The target is an NAD(+) diphosphatase from Ligilactobacillus equi, possibly just one domain of it. The site, approached here by an antibody Fv, combined exposed strands with charged loops and a few helical residues.

Target sequence: MRIEKVISMIVVNQQTDEILLIQQYGRKKNILVAGYLYQGENLKTAVKRELAEETGLTPTAIHFNRSKFYQPSNTLMCNFTVVVDGLEDFKVNNEVDRYAWFSRSKAQEAIWPGSLAEEFLLAYLNEKN

Starting Fv: VH: QVQLQQSGAELVKPGASVKLSCKASGYTFIKHDMQWVKQRPGQGLEWIGEIYPLDGLTNYNQKFKGKATLTVDTSSSTAYMQLSSLTSEDSAVYYCANPIKKSAYWGQGTTLTVSS VL: DVVMTQTPLSLPVSLGDQASISCRSSQSLLDSDGDNYLHWYLQKPGQSPKLLIYKASNRASGVPDRFSGSGSGTDFTLKISRVEAEDLGVYFCSQTLGDPITFGGGTKLEIK

Folding the sequences together gives this model.
Amino acid sequence: MRIEKVISMIVVNQQTDEILLIQQYGRKKNILVAGYLYQGENLKTAVKRELAEETGLTPTAIHFNRSKFYQPSNTLMCNFTVVVDGLEDFKVNNEVDRYAWFSRSKAQEAIWPGSLAEEFLLAYLNEKN
Amino acid sequence: QVQLQQSGAELVKPGASVKLSCKASGYTFIKHDMQWVKQRPGQGLEWIGEIYPLDGLTNYNQKFKGKATLTVDTSSSTAYMQLSSLTSEDSAVYYCANPIKKSAYWGQGTTLTVSS
Amino acid sequence: DVVMTQTPLSLPVSLGDQASISCRSSQSLLDSDGDNYLHWYLQKPGQSPKLLIYKASNRASGVPDRFSGSGSGTDFTLKISRVEAEDLGVYFCSQTLGDPITFGGGTKLEIK
């Protein structure tokens, strides 16, 4: 069975130190920017591509945080911190209902409870405190 | 172009289990929730639960905990719902649905009949 | 559970009429993020439901502009400015703020 490879991102606004959460479903479900890693694709290239596709933003820095193998979906998930300058506008997107910047404490409150996104966010927040 | 193709009608006996499928195409399967909804004749819609294929996280309506089990197979872009300990109250049309921002796509429905 | 109450249960109209359907929730659907998590669906005979309006007032892809949604908090309205034959069926409201997701009981739009 093929292992799926996925990236996810803690997107940080360089101006405000806020974290980006997105909402994609007409439901109050705040999550991280994420997407597939394609075969043969460099991880930083995948991060740049997925950030641009979902948000229209350009990173100024990309840092690997951690990975996790999630057995129920046979998925290797790679999490990154991605810094953006905070001066770019979000693009119109058919898949994203809402883009919002959250302070660190507000992001922790808003992230979808029990999700893998929450796990990565909490690990990020604990390391930076 | 988004399509949710559900498995065919089922006729099963009380006490049995059944596994319904929903094959997705036309979008990036792992990035979007899959929801399941029950509709009995002359009755409204009941939300059963949802699964996020990216991380497999499920969220169930309390009414259906222990009745329904949601899973996915990302390699085939297919979502599944298993219904256990079937009774006549489980006879219904079951839908899978994908709540994409400007469209919500629903499967064609699977009719389940529980009869002795 | 958030209870969704629709009125009327049945709405007979002539083609070309304006139609108005009400949905009331037992709890506010207006979140602190400024959005109302209320959606409208149409289920035509023999078909699965289709999304018309999301977050109270936004038309889904391919939905004609004769459909409009309004309201906030606990009271919401779906309006059809000129009813066409293709608009006949059962309309449902749904909320996605509370857990579980819940639906209204439906309003059947039918010809007089």

No affinity was measured, and all structures and binding outcomes here are predictions. Numbering is sequential along each chain, and residues not marked heavy or light belong to the target, except in the substitutions themselves.

## Round 1: light D33

Light D33->G removed a side chain resting on R98, at a position that also made a backbone hydrogen bond to it. Predicted binding was unchanged. Glycine hardly reached R98, but light D31 gained a salt bridge there, possibly compensating.

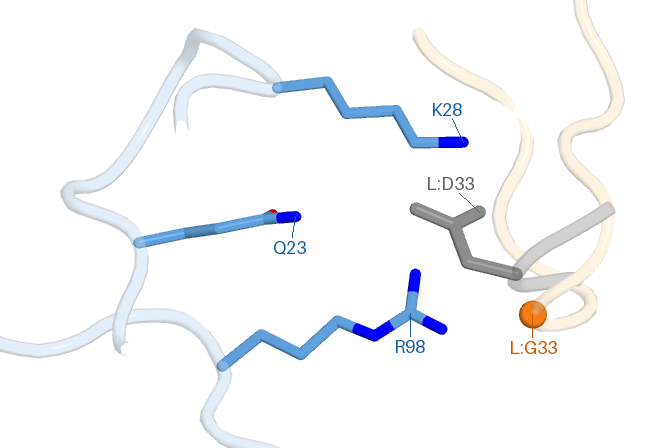
Light D33->G near Q23, K28 and R98, with the old side chain gray, the new orange and target residues blue. Only one of the repeated predictions is pictured each time, with dashes for its possible hydrogen bonds; some don't hold up in repeat predictions, and the text doesn't count them.

## Round 2: light D99

Light D99->N neutralized a salt-bridge partner of R27. The design ranked about the same. Asparagine only grazed R27, suggesting that this charge pair was dispensable.

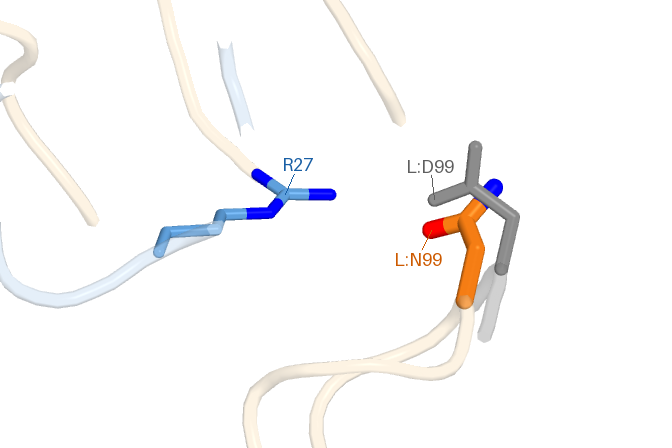
Light D99->N beside R27.

## Round 3: light D35

Light D35->Y replaced an aspartate paired with R98. The predicted effect was neutral. Tyrosine lay against the arginine, perhaps making up in packing for the lost salt bridge.

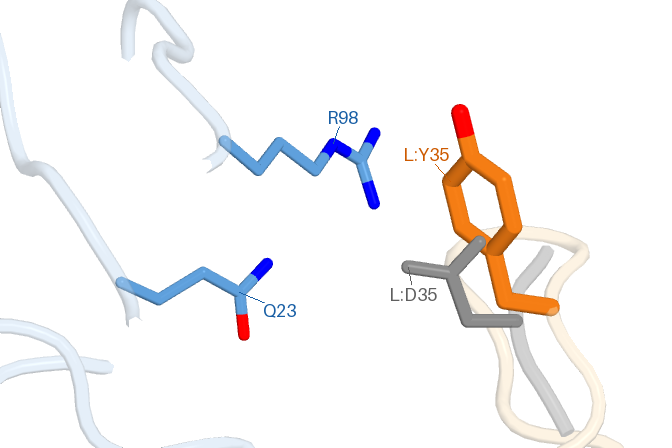
Light D35->Y near Q23 and R98.

## Round 4: heavy L57 and I100, light S32 and Y37

Heavy L57->E and I100->V came with light S32->I and Y37->L. The leucine had covered W112, G114 and S115, while the tyrosine hydrogen-bonded to Q23 and lay against K28. The isoleucine and serine only brushed N94 and K28, respectively.

The set was predicted to destabilize the complex greatly. No reliable binding geometry emerged, so the cause could not be traced.

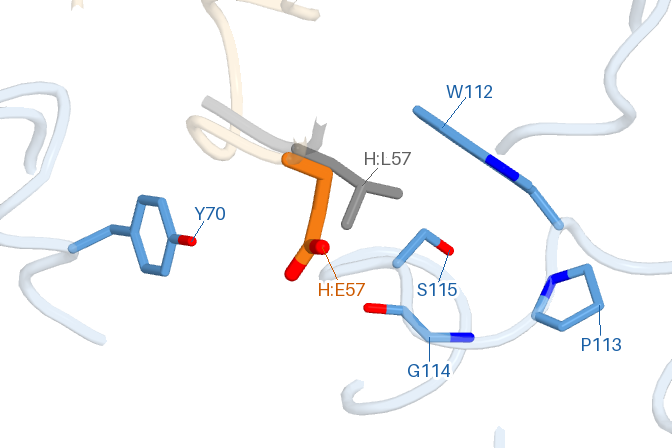
Heavy L57->E near W112, G114 and S115.

## Round 5: heavy G56 and N59, light D31 and Y37

Heavy G56->P and N59->S changed residues in marginal contact with Y70 and R27, respectively. Alongside them, light D31->W replaced a salt-bridge partner of K28, and light Y37->W the residue touching Q23 and K28.

Predicted binding was much weaker. Proline met Y70 and both tryptophans met K28, but the light D31 salt bridge disappeared, as did one between heavy K31 and E95. Lost charge pairing or crowding could have contributed.

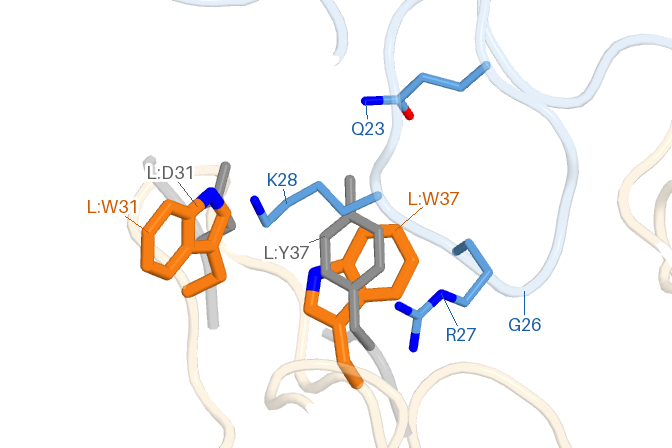
Light Y37->W and D31->W around Q23, G26, R27 and K28.

## Round 6: light Y37

Light Y37->W was tried alone, again replacing the tyrosine that bonded to Q23 and leaned on K28. It ranked higher and became the parent sequence.

The indole spread across Q23, G26, R27 and K28, and that broader coverage probably outweighed the lost hydrogen bond. Tryptophan here was therefore not, by itself, the problem in round 5.

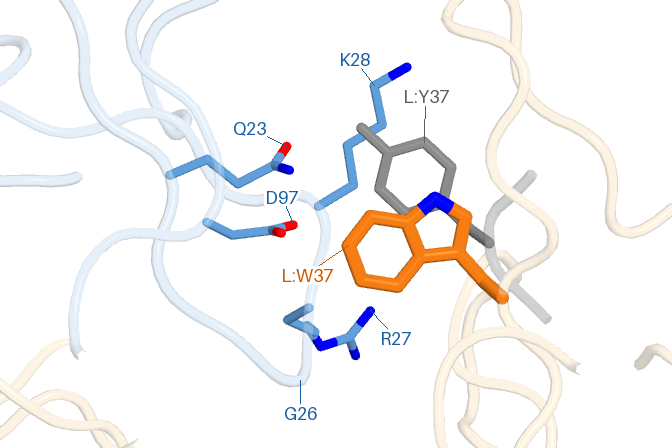
Light Y37->W against Q23, G26, R27 and K28.

## Round 7: heavy L54, G56 and L57, light D31

Heavy L54->K, G56->P and L57->I were combined with light D31->W. Heavy L54 had rested on V6 and M77, heavy G56 skimmed Y70, heavy L57 covered G114 and S115, and light D31 paired with K28.

This was expected to be a far weaker binder. The lysine reached Q24, A34 and E54, while heavy T28 and I30 lost packing on the strands. New polar contacts apparently did not repay the losses, although heavy G56->P and light D31->W, shared with round 5, were also suspects.

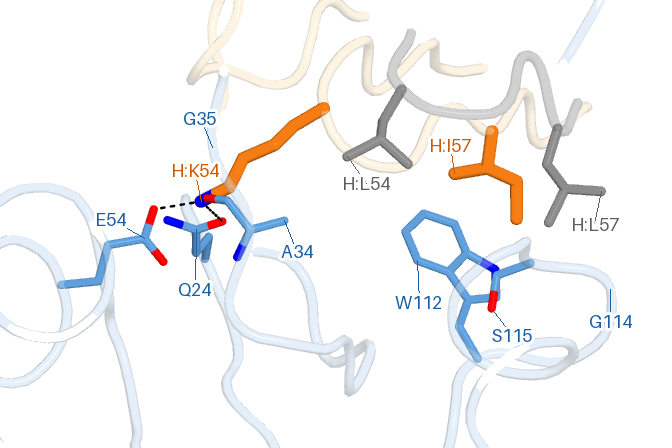
Heavy L54->K and L57->I with Q24, A34, E54, W112 and S115.

## Round 8: heavy K101

Heavy K101->R changed a CDR-H3 lysine lying against N94 and E95. The predicted effect was strongly negative. Arginine touched Y25 and N94 instead, and heavy D33 lost a salt bridge to K29. The bulkier tip may have disturbed the fit despite keeping the charge.

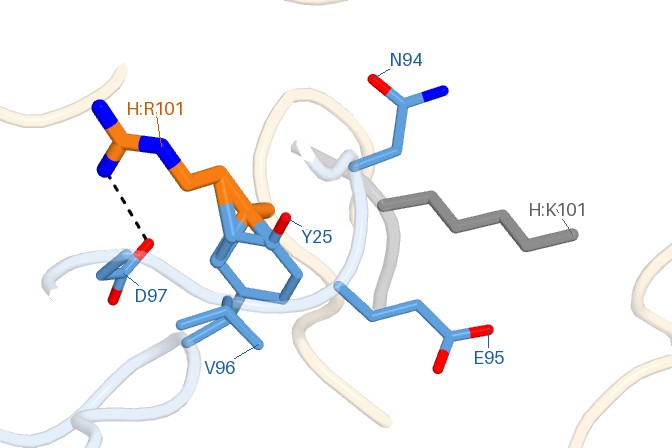
Heavy K101->R near Y25, N94 and E95.

## Round 9: light S32, D33, D35 and T96

The substitutions were light S32->R, D33->S, D35->L and T96->S. In this parent, light S32 grazed K28, light D33 bridged K28 and R98, light D35 sat near the like-charged D97, and light T96 hydrogen-bonded to the G26 backbone.

The design ranked far lower, without a dependable pose. Making CDR-L1 more positive opposite basic residues was a plausible cause.

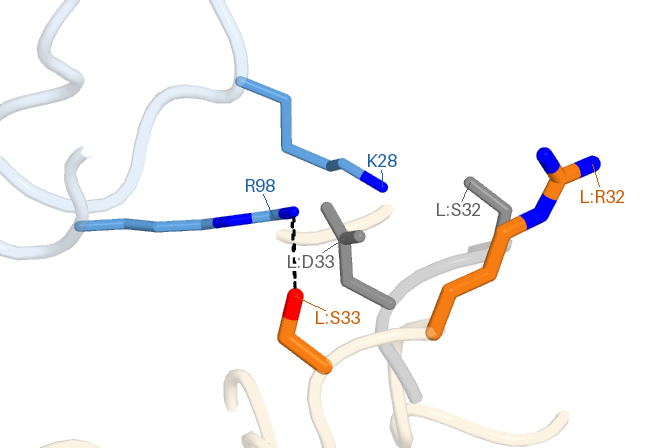
Light D33->S and S32->R near K28 and R98.

## Round 10: heavy L57

Heavy L57->R put a charge where leucine had covered G114 and S115. Predicted binding was weaker. Arginine reached W112 and hydrogen-bonded to the P113 backbone, but a compact nonpolar group seemed to suit this surface better.

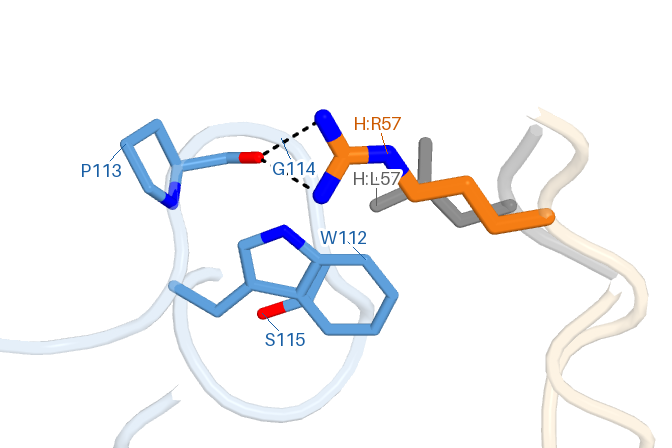
Heavy L57->R beside W112, P113, G114 and S115.

## Round 11: light D33

Light D33->N neutralized the aspartate bridging K28 and R98. It was predicted to destabilize the complex substantially. Asparagine still touched R98 but formed neither salt bridge, pointing to charge rather than shape.

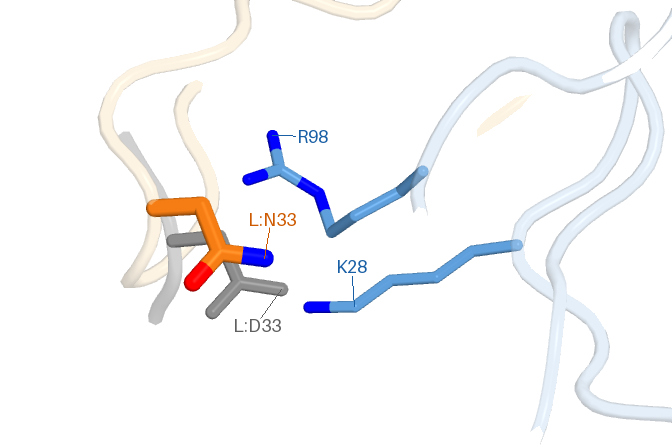
Light D33->N near K28 and R98.

## Round 12: light D33

Light D33->S placed a small hydroxyl at that same link between K28 and R98. It ranked much lower, despite a hydrogen bond to R98. Glycine had been tolerated in round 1, before this aspartate formed those salt bridges, so the charge probably became important with the newer parent.

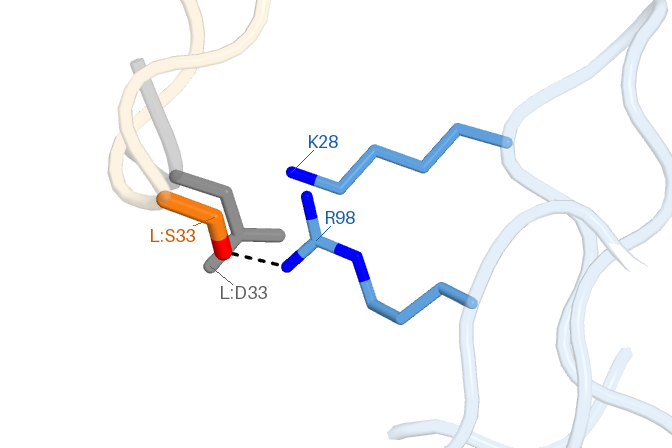
Light D33->S near K28 and R98.

## Round 13: heavy P99

Heavy P99->S replaced a CDR-H3 proline resting on Y25 and G26. Predicted binding was stronger, and this became the parent sequence.

Serine kept only the Y25 contact. Light D35 no longer sat close to D97, while light D99 lost its bridge to R27. Relieved repulsion or a freer backbone may have helped, but the contacts gave no clear explanation.

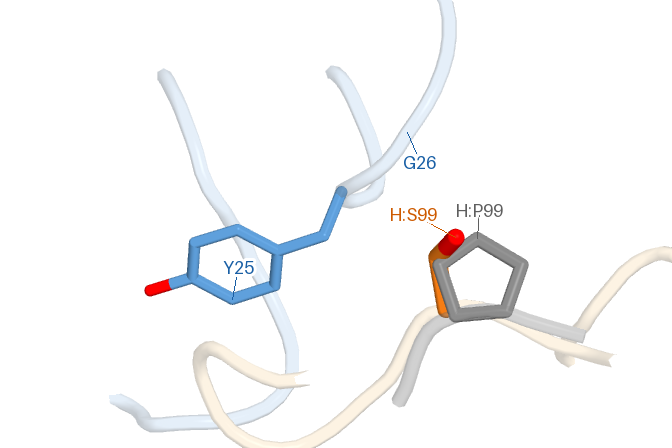
Heavy P99->S beside Y25 and G26.

## Round 14: heavy K101

Heavy K101->R was repeated on the new parent, where lysine touched N94 and shared a backbone hydrogen bond with it. A much weaker binder was predicted. Arginine moved to G26, and the salt bridges from heavy D33 to K29 and heavy E50 to R27 broke. Although heavy D33 picked up R27, arginine again seemed to upset the wider fit.

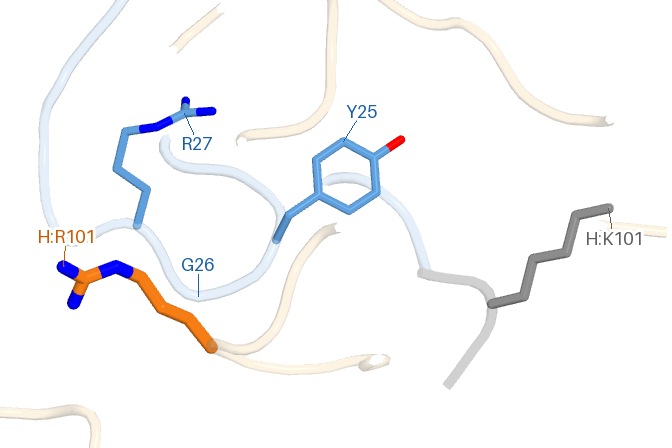
Heavy K101->R near Y25, G26 and R27, with the old binder laid onto the new pose.

## Round 15: heavy K31

Heavy K31->F replaced a lysine salt-bridged to the target's E50 and E54. The ranking barely moved, so the parent stayed. Phenylalanine settled on V6, A34, G35 and Y36, with a backbone hydrogen bond to Q24. Nonpolar packing apparently matched the value of the charge pairs.

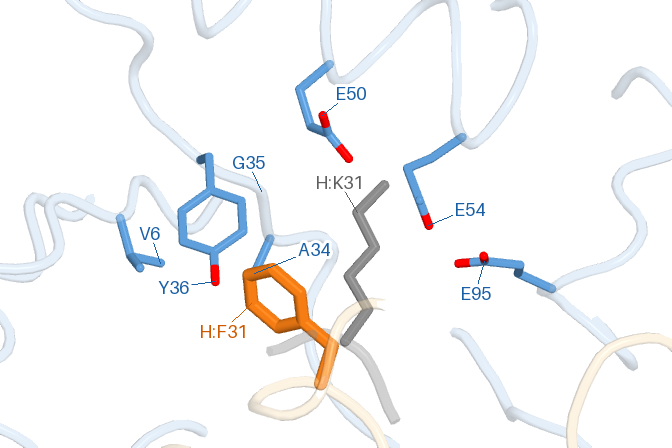
Heavy K31->F among target V6, A34, G35, Y36, E50 and E54.

## Round 16: heavy T28, K31, D33 and G56

Heavy T28->S, K31->F, D33->E and G56->I came together. The threonine had touched Y36, the lysine paired with target E50 and E54, the aspartate paired with K29, and the glycine skimmed Y70 and S73.

The combination was predicted to stabilize the complex and became the parent sequence. Serine largely left Y36, while phenylalanine packed as in round 15. The longer glutamate kept K29 and reached W112, and isoleucine covered P72 and S73. Added packing was a likely benefit, but no single substitution could be credited, and phenylalanine alone had been neutral.

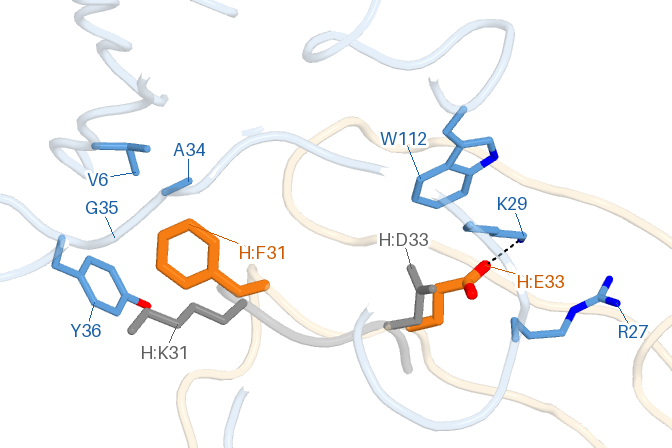
Heavy K31->F and D33->E with V6, K29, A34, Y36 and W112.

## Round 17: heavy I56

Heavy I56->V shortened the side chain on P72 and S73. Predicted binding held steady, and the parent was retained. Valine kept both contacts, suggesting that either branched residue sufficed.

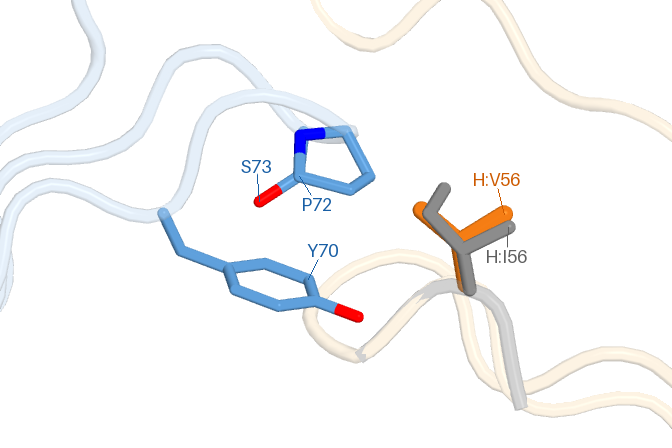
Heavy I56->V near Y70, P72 and S73.

## The resulting design and the target's preferences

The best design came from round 16, carrying light Y37->W and heavy T28->S, K31->F, D33->E, G56->I and P99->S. It ranked far above the start, with a confidently modelled interface.

Final Fv: VH: QVQLQQSGAELVKPGASVKLSCKASGYSFIFHEMQWVKQRPGQGLEWIGEIYPLDILTNYNQKFKGKATLTVDTSSSTAYMQLSSLTSEDSAVYYCANSIKKSAYWGQGTTLTVSS VL: DVVMTQTPLSLPVSLGDQASISCRSSQSLLDSDGDNWLHWYLQKPGQSPKLLIYKASNRASGVPDRFSGSGSGTDFTLKISRVEAEDLGVYFCSQTLGDPITFGGGTKLEIK

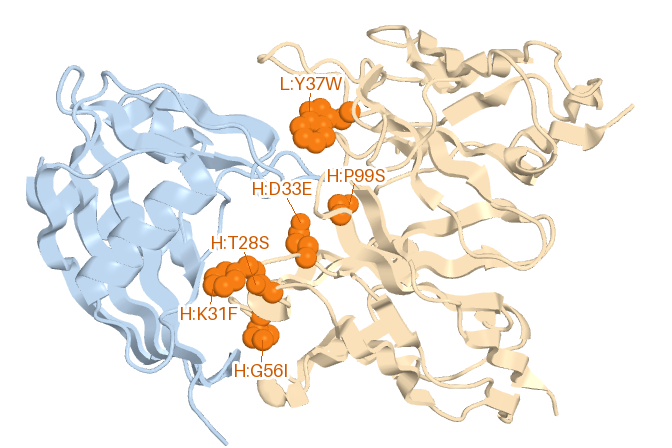
The whole final complex, with the target pale blue, the binder pale orange and side chains that differ from the start as orange spheres.

The predictions favored acidic side chains around the target's basic residues: light D31 and D33 at K28, light D33 also at R98, and heavy E33 and E50 at K29, with heavy E50 also holding R27. They favored tryptophan at light 37 across G26 to K28, and serine over proline at heavy 99 beside Y25.

Elsewhere, the preferred design relied on nonpolar packing: heavy F31 on V6 and A34 to Y36, heavy L54 on T75 and M77, isoleucine or valine at heavy 56 on P72 and S73, and heavy L57 on W112 and S115. Lysine served about equally at heavy 31 when compared alone.

The predictions argued against arginine at heavy 57 or 101, and against neutralizing light D33 once it bridged K28 and R98. Proline at heavy 56 and tryptophan at light 31 also warranted caution, though neither was tested alone.